Designing an antibody Fv against Parkin coregulated gene protein homolog

The target was Parkin coregulated gene protein homolog: MQVEIEKLDYHHYLPLFFDGLCETGHPYEFFARQGVHDMLEHGGTKIQPAIPQLIIPIKNALNTRNRQVICTTLKVLQHLVMSGDLVGEALVPYYRQILPILNIFKNMNINSGDGIDYSQQKRENIGDLIQETLEVFERYGGEDAFINIKYMVPTYESCMIC

The starting Fv, numbered sequentially along each chain, was: VH: QVQLVQSGAEVKKPGASVKVSCKASGYSLLAYLIHWVRQAPGQGLEWMGYINPLNGKTKYHQNFKDRVTMTRDTSISTAYMELSRLRSDDTAVYYCARDRHFGWGYHAMAYWGQGTTVTVSS VL: DIVMSQSPSSLSASVGDRVTITCKSSQSLLDSDDGINLLAWYQQKPGKSPKLLIYWASYRASGVPDRFSGSGSGTDFTLTISSLQPEDFATYYCQQGYLPITFGQGTKLEIK

Structure prediction before any mutation:
């Protein structure tokens, strides 16, 4: 399997695997998630040219407003921008399509008042994950990243001075 | 490929501190959690905590919370674990390990450093 | 903390034998949201770092021979070596993946 991944047509298969991020049922959700990470790990220079085809799948996954799907997708986005040269910069023009929904969830860990947040046992606090993802976007998105993130997610505070 | 290379063996007296380094190569240090696990002679594995190298945030096991500090220097792809107020029962091999899973959740440690022997003797 | 109990503490077996090691957790390791069990198995040879064999109860790590398999769900888990080889003599640990992470006490496998 891993050897065959490097030979795949990323223009066809990477968007198909990203389409799977909306899946909420076992085992399809699990396989889609693992397949995406495997392709990003081994894709090298094939990833950046495929990015325009990933935007609709990413947008669809985030717009499900399902906490688990959003968390899965955010982890995938972090991997994506770290997966190759210029991938983070190539994503910047698409922030307006993918980031605004995150405003709904960004402060979730501060505002969860009525129940126990069991995601802490797995380190899956959605608000923290959103902040971490935006920090990755800023780090790998080049000189225009911060301004474009801030425009879409006004509550974002950069951790680059840390 | 992915490699975690740790600093060399240390001999310390009780009350001292030790700082073990773990240099990552073959991947971006920022992308995965670094766990610290120790093993006393003839004993099993004991998880001490992790650091998220992206932002420096840590989680420590309660047994070490007062004495352990985990840090990183992203410019040299290196994580650190410092254990203070050493006791003779801190004698162990200390390992750094990279989480198998990218990002959050589902912890399993796919890549391990070679280990650093720390001996604490009176 | 989730307590992980392994059995047996040690065992001896011959090359070619089928070996089974069990691990029991004090709480369920099944993540109902994703349908996976947060349980891993490691092999450790003397003087060496642990090596990941199995993650999520039943998934083999890259490069791990097919003779290693994991099974179980909830609180009861099993590592099986279907045909023991000389290089399999080692100590085996289970690990649960919730925080704080805990390991079983280990099972020492000696080859006759």
């Amino acid at each position: 399997m891993q050897v065959e991944i490097e030979k795949l047509d990323y223009h066809h298969y990477l968007p198909l695997f990203f389409d799977g991020l909306c899946e909420t049922g076992h085992p399809y959700e699990f396989f889609a998630r693992q397949g995406v990470h495997d392709m990003l790990e081994h894709g090298g220079t094939k990833i950046q040219p495929a990015i325009p085809q990933l935007i609709i799948p990413i947008k669809n996954a985030l717009n499900t407003r399902n906490r688990q799907v959003i968390c899965t997708t955010l982890k995938v986005l972090q991997h994506l921008v770290m997966s190759g040269d210029l991938v983070g910069e190539a994503l910047v023009p698409y922030y307006r399509q993918i980031l605004p929904i995150l405003n709904i969830f960004k402060n979730m860990n501060i505002n969860s008042g009525d129940g126990i947040d069991y995601s802490q046992q797995k380190r899956e606090n959605i608000g923290d994950l959103i902040q971490e993802t935006l920090e990755v976007f800023e780090r790998y998105g080049g000189e225009d990243a911060f301004i474009n993130i801030k425009y879409m997610v006004p509550t974002y505070e950069s951790c680059m001075i840390c | 490929q992915v490699q975690l290379v740790q600093s060399g063996a240390e001999v310390k007296k009780p009350g001292a501190s030790v700082k073990v380094s773990c240099k990552a190569s073959g991947y971006s240090l920022l992308a995965y959690l670094i766990h610290w696990v120790r093993q006393a002679p003839g004993q099993g594995l004991e998880w001490m905590g992790y650091i998220n190298p992206l932002n420096g945030k840590t989680k420590y096991h309660q047994n070490f919370k007062d004495r352990v500090t985990m840090t990183r220097d992203t410019s040299i792809s290196t994580a650190y674990m410092e254990l203070s107020r050493l006791r003779s029962d801190d004698t162990a091999v200390y390992y750094c390990a990279r989480d198998r899973h990218f990002g959050w959740g589902y912890h399993a440690m796919a890549y391990w450093g070679q280990g650093t022997t720390v001996t604490v003797s009176s | 903390d989730i307590v992980m109990s392994q059995s047996p503490s040690s065992l001896s077996a011959s090359v070619g034998d089928r070996v089974t090691i069990t691990c029991k957790s004090s709480q369920s390791l099944l993540d109902s949201d994703d349908g996976i069990n947060l349980l891993a198995w490691y092999q450790q040879k003397p003087g060496k770092s642990p090596k990941l064999l199995i993650y999520w109860a039943s998934y083999r790590a890259s490069g791990v021979p097919d003779r290693f398999s994991g099974s179980g769900s909830g609180t009861d888990f099993t590592l099986t070596i279907s045909s023991l080889q000389p290089e399999d003599f080692a100590t085996y640990y289970c690990q649960q993946g919730y925080l704080p992470i805990t390991f079983g006490q280990g099972t020492k496998l000696e080859i006759k």

All structures and outcomes here were computed, and none rests on a binding measurement.

The first design combined heavy L33I and light L99S. Heavy L33 had no steady target contact, and light L99 grazed target Q120 and Q121. With these changes, the binder's predicted hold on the target tightened, and the design became the baseline. Heavy I33 made no steady contact either, while light S99 brushed target S119. The pose shifted, bringing heavy F102 against target K75 and breaking a backbone hydrogen bond between light G35 and target H26. The gain may have come from this repositioning, but neither change could be credited alone.

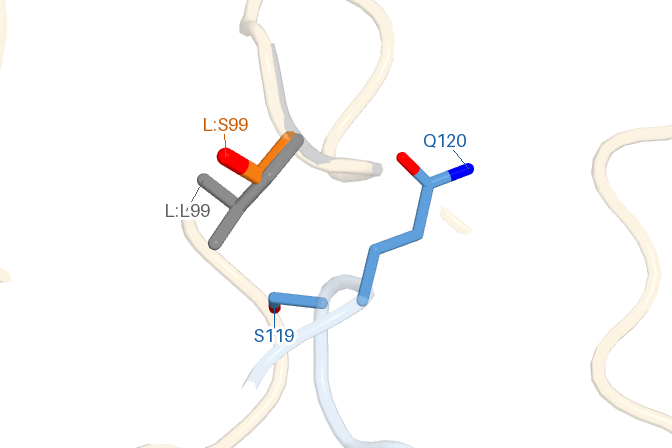
Light L99S near target S119 and Q120, with the old binder laid onto the new pose, the old side chain gray, the new one orange and target residues blue. In every panel, a dashed line is a polar contact in that particular model; the discussion ignores those that don't recur across predictions.

Heavy W104H and light Y98F replaced aromatic residues that rested on target Q121 and Q120, respectively. Computed binding for the pair was essentially unaltered, and the baseline stayed. Heavy H104 only skimmed target K75 and Y118, light F98 had no steady contact, and heavy L54 gained packing with target M82. Perhaps the lost contacts were worth little, or the new one offset them.

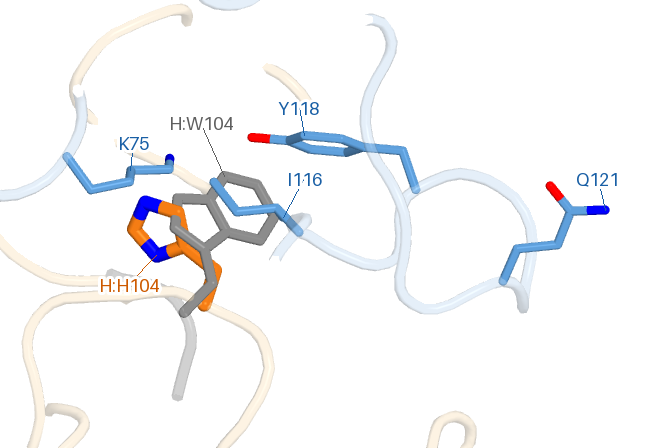
Heavy W104H with target K75, I116, Y118 and Q121.

Heavy Y32L replaced a CDR-H1 tyrosine that hydrogen-bonded to target E41. Once it was introduced, the Fv became a far weaker binder in the prediction, and the change was dropped. The complex could not be modelled with confidence, so no new contacts could be assigned. Leucine lacks both the ring and the hydroxyl, and either may have been needed beside the target's carboxylate.

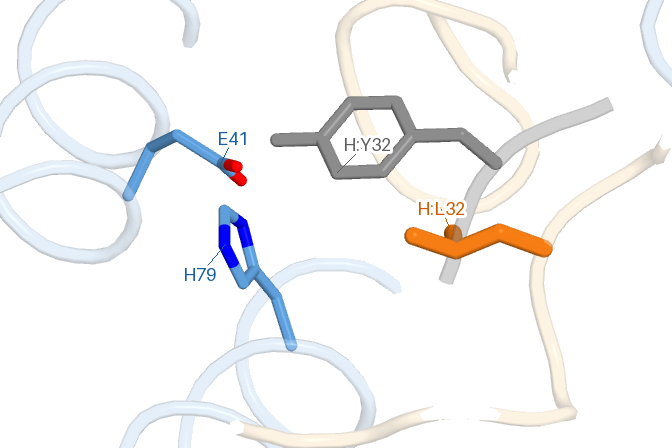
Heavy Y32L with target E41 and H79.

Heavy A31M was paired with light Y98F. Heavy A31 lightly touched target M82, and light Y98 lay against target Q120. Relative to the baseline, the pair weakened the predicted association and was not kept. Heavy M31 packed against target M82, and light F98 grazed target S119. The pose moved, adding hydrogen bonds from heavy N52 to target E132 and from light S32 to target H26. However, heavy S28 and L30 lost their contacts with target Y140, and heavy R98 lost its salt bridge to target E41. These losses probably outweighed the gains.

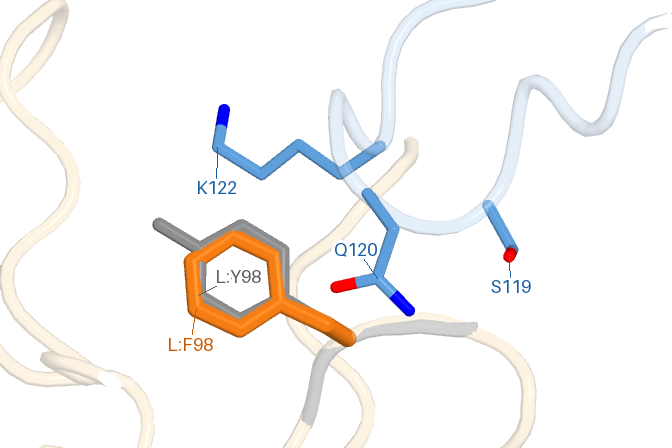
Light Y98F with target S119, Q120 and K122, the old binder laid onto the new pose.

The next design carried heavy S28P, heavy Y50F and light S99I. Heavy S28 hydrogen-bonded to target Y140, heavy Y50 had no steady contact, and light S99 brushed target S119. This variant was predicted to be affinity-enhancing and became the baseline. Heavy P28 gave up the hydrogen bond and just reached target M82, heavy F50 still lacked a steady partner, and light I99 formed a backbone hydrogen bond with target Q120. Heavy L54 gained target M82, while heavy F102 lost target K75. The branched isoleucine may have positioned the CDR-L3 backbone favorably, though the three effects could not be separated.

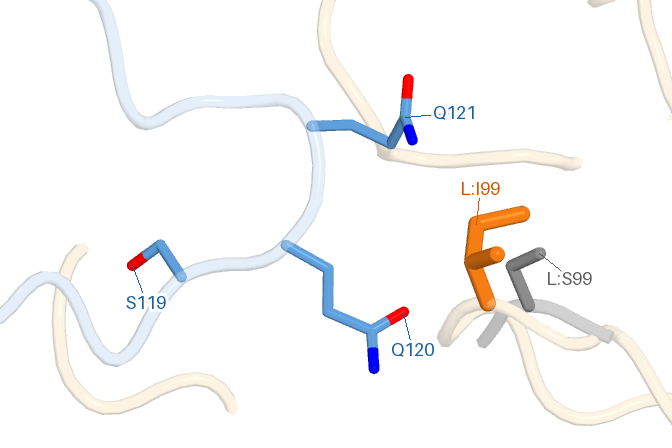
Light S99I with target S119, Q120 and Q121.

Light Y59F and light I99H altered a CDR-L2 ring lying on target F31 and the CDR-L3 residue bonded to target Q120. The variant's modelled affinity seemed about the same as that of the baseline, which was retained. Light F59 still lay on target F31, suggesting that this contact needed no hydroxyl. Light H99 had no steady contact, and light Y98 also lost its packing with target Q120. Heavy F102 regained target K75 as heavy L54 left target M82. The contacts did not clearly explain why the losses cost so little.

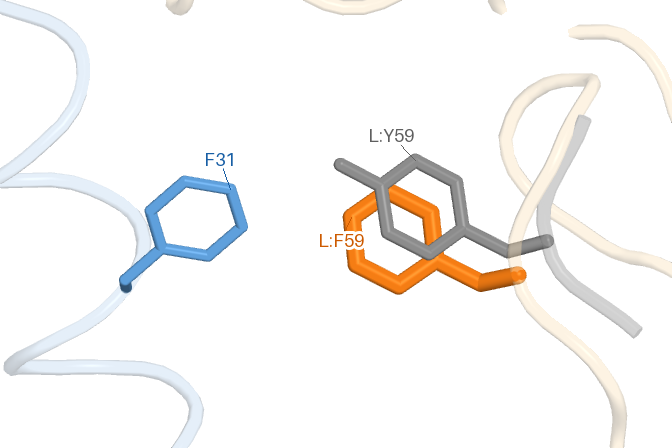
Light Y59F with target F31.

Heavy H101D changed a CDR-H3 residue in only glancing contact with target Q34. With this change, the binder's predicted hold tightened, and the design became the baseline. The aspartate likewise only grazed target Q34, but heavy W104 now hydrogen-bonded to target H37 and packed against target T72. Light Y59 and Y98 lost their packing with target F31 and Q120, respectively. The benefit was probably indirect, with the small acidic side chain favoring a loop shape that seated the tryptophan better.

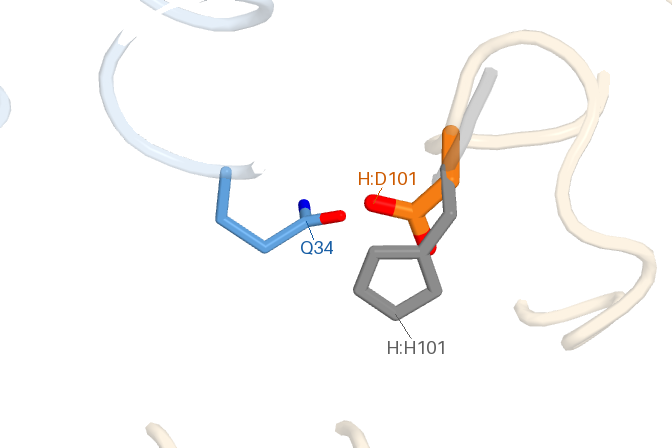
Heavy H101D with target Q34.

Heavy A31M was then tried alone, on a baseline where the alanine sat against target M82. Computed binding was far weaker, and the alanine stayed. The methionine packed against both target H79 and M82, so lost contact did not explain the result. As both designs containing it fared worse, the site likely had too little room for a long side chain.

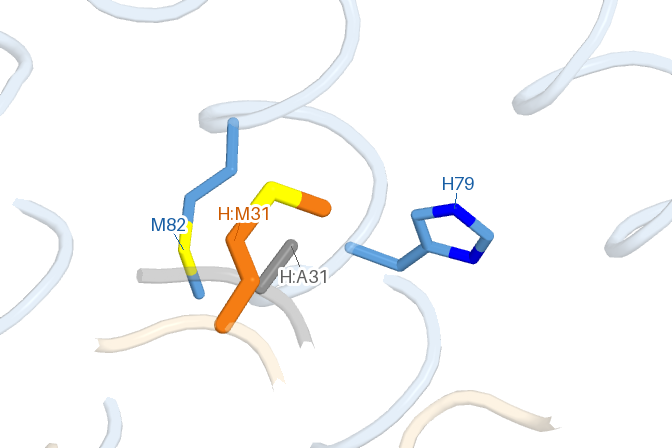
Heavy A31M with target H79 and M82.

Heavy F50Y and light Y98F exchanged residues that lightly touched target S119 and Q120, respectively. Once they were introduced, the Fv became a weaker predicted binder, and the baseline stood. Heavy Y50 hydrogen-bonded to the backbone of target S119, and light F98 still skimmed target Q120. Heavy N55 gained a hydrogen bond to target E132, and heavy Y106 met target K122. Target Y118, however, lost both its packing with heavy I33 and its backbone hydrogen bond with heavy H107. That loosening may have decided the outcome, though neither change was isolated.

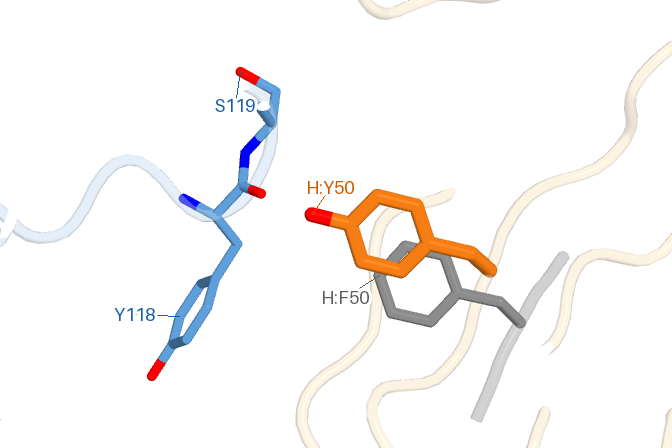
Heavy F50Y with target Y118 and S119.

Heavy F102Y came with light R60Y. Heavy F102 nestled among target H37, Q78, H79 and M82, while light R60 scarcely reached target Q2. Relative to the baseline, the pair weakened the modelled association and was discarded. Heavy Y102 kept target H37 and H79 and hydrogen-bonded to target D38 and E41, but no longer packed against target Q78 or M82. Light Y60 had no steady contact, and heavy H107 lost its bond to target Y118. The hydroxyl plausibly drew the ring toward the acidic residues at the expense of a snug fit, although the light change may have contributed.

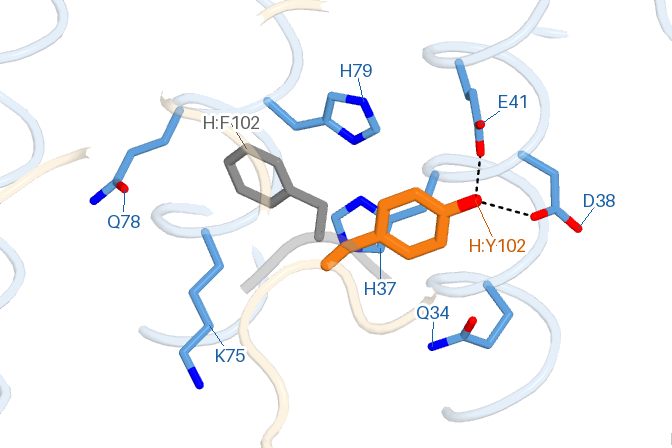
Heavy F102Y with target Q34, H37, D38, E41, K75, Q78 and H79.

Light W56T replaced the CDR-L2 tryptophan covering target F30 and Q34. The variant was predicted to be strongly affinity-lowering and was not carried forward. Threonine only grazed target F30, and light D34 lost its packing there too. Heavy W104 picked up target V76 but lost its hydrogen bond to target H37, and heavy H107 lost its bond to target Y118. The broad indole apparently both covered a hydrophobic surface and helped keep CDR-H3 in place.

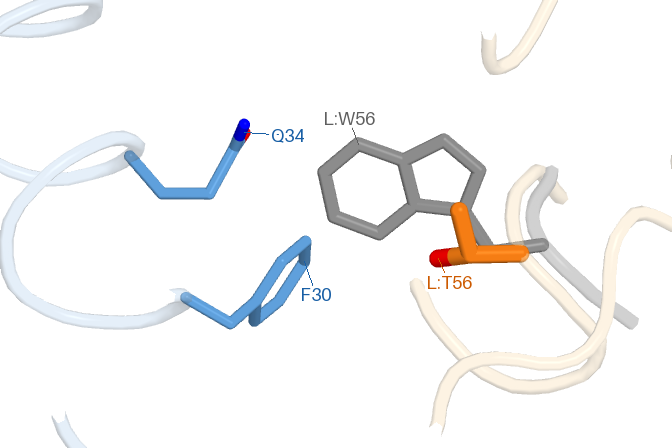
Light W56T with target F30 and Q34.

Heavy L54I changed a CDR-H2 leucine that spanned target M82, E132 and V136. The variant's computed affinity was lower than that of the baseline, so leucine remained. Isoleucine kept target M82 and E132 but missed V136. Heavy N55 gained a hydrogen bond to target E132, and light D34 lost its packing with target F30. Branching closer to the backbone probably suited this helical surface less well.

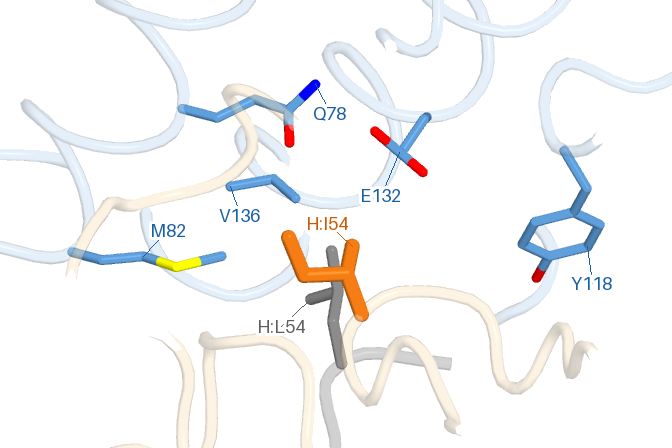
Heavy L54I with target Q78, M82, Y118, E132 and V136.

Heavy G103L replaced a CDR-H3 glycine that made a backbone hydrogen bond to target K75. With this change, the predicted hold on the target loosened, and the glycine was kept. Leucine found no steady contact, though heavy N52 gained a hydrogen bond to target Y118. Glycine likely allowed a close approach or a backbone turn that leucine could not match.

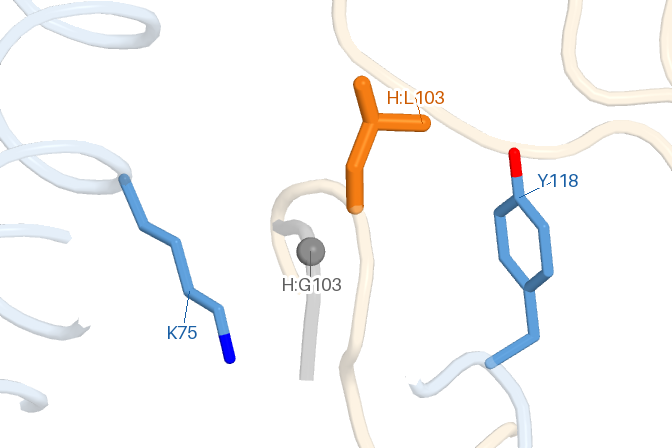
Heavy G103L with target K75 and Y118.

Heavy F50Y was next combined with heavy W104H. Heavy F50 brushed target S119, while heavy W104 lay against target R33, T72 and K75 and hydrogen-bonded to target H37. Computed binding for the pair was tighter, and it became the baseline. Heavy Y50 packed against target Y118 and bonded to the backbone of target S119. Heavy H104 rested on target R33 and hydrogen-bonded to both it and target H37, and heavy K57 gained a salt bridge to target D114. Each change had earlier accompanied light Y98F without a gain. Their polar groups therefore seemed to pay off depending on the surrounding sequence, and the credit belonged to the pair.

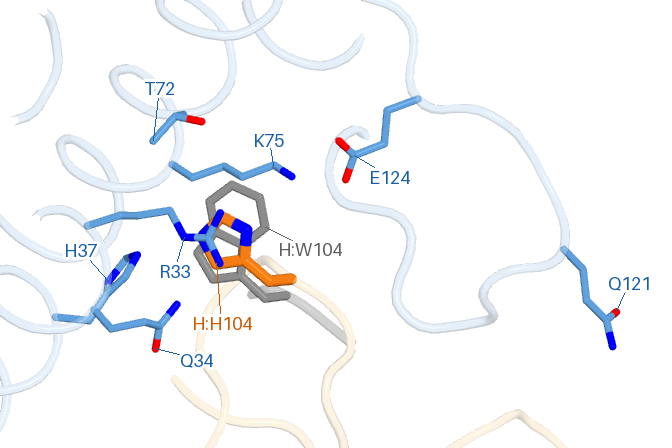
Heavy W104H with target R33, Q34, H37, T72, K75, Q121 and E124.

That design was the best overall and was predicted to bind far better than the start. It carried heavy S28P, L33I, H101D and W104H and light L99I, with heavy position 50 back at its original tyrosine.

The final sequence was: VH: QVQLVQSGAEVKKPGASVKVSCKASGYPLLAYIIHWVRQAPGQGLEWMGYINPLNGKTKYHQNFKDRVTMTRDTSISTAYMELSRLRSDDTAVYYCARDRDFGHGYHAMAYWGQGTTVTVSS VL: DIVMSQSPSSLSASVGDRVTITCKSSQSLLDSDDGINLLAWYQQKPGKSPKLLIYWASYRASGVPDRFSGSGSGTDFTLTISSLQPEDFATYYCQQGYIPITFGQGTKLEIK

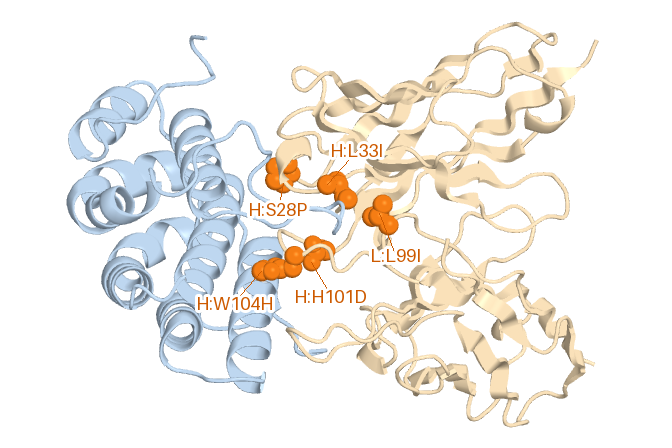
The whole final complex, with the target pale blue, the binder pale orange and side chains that differ from the start as orange spheres.

On the target's helices, the predictions favored aromatic residues: heavy F102 among target H37, Q78, H79 and M82, heavy Y32 beside target E41 and H79, and light W56 over target F30 and Q34. Leucine suited heavy 54, where it reached target V136. Complementary charges accompanied this packing, with heavy R98 and R100 meeting target E41 and D38, and light D34 meeting target R33. In CDR-H3, the predictions preferred aspartate at heavy 101, glycine at heavy 103 and, together with heavy Y50, histidine at heavy 104. The target loop from Y118 to Q120 was held by packing and backbone hydrogen bonds involving heavy Y50, heavy H107 and light I99.

The predictions argued against bulk at heavy 31 or 103, small nonaromatic replacements at heavy 32 or light 56, and isoleucine at heavy 54. They also leaned against heavy F102Y and light Y98F, though both were seen only alongside other changes.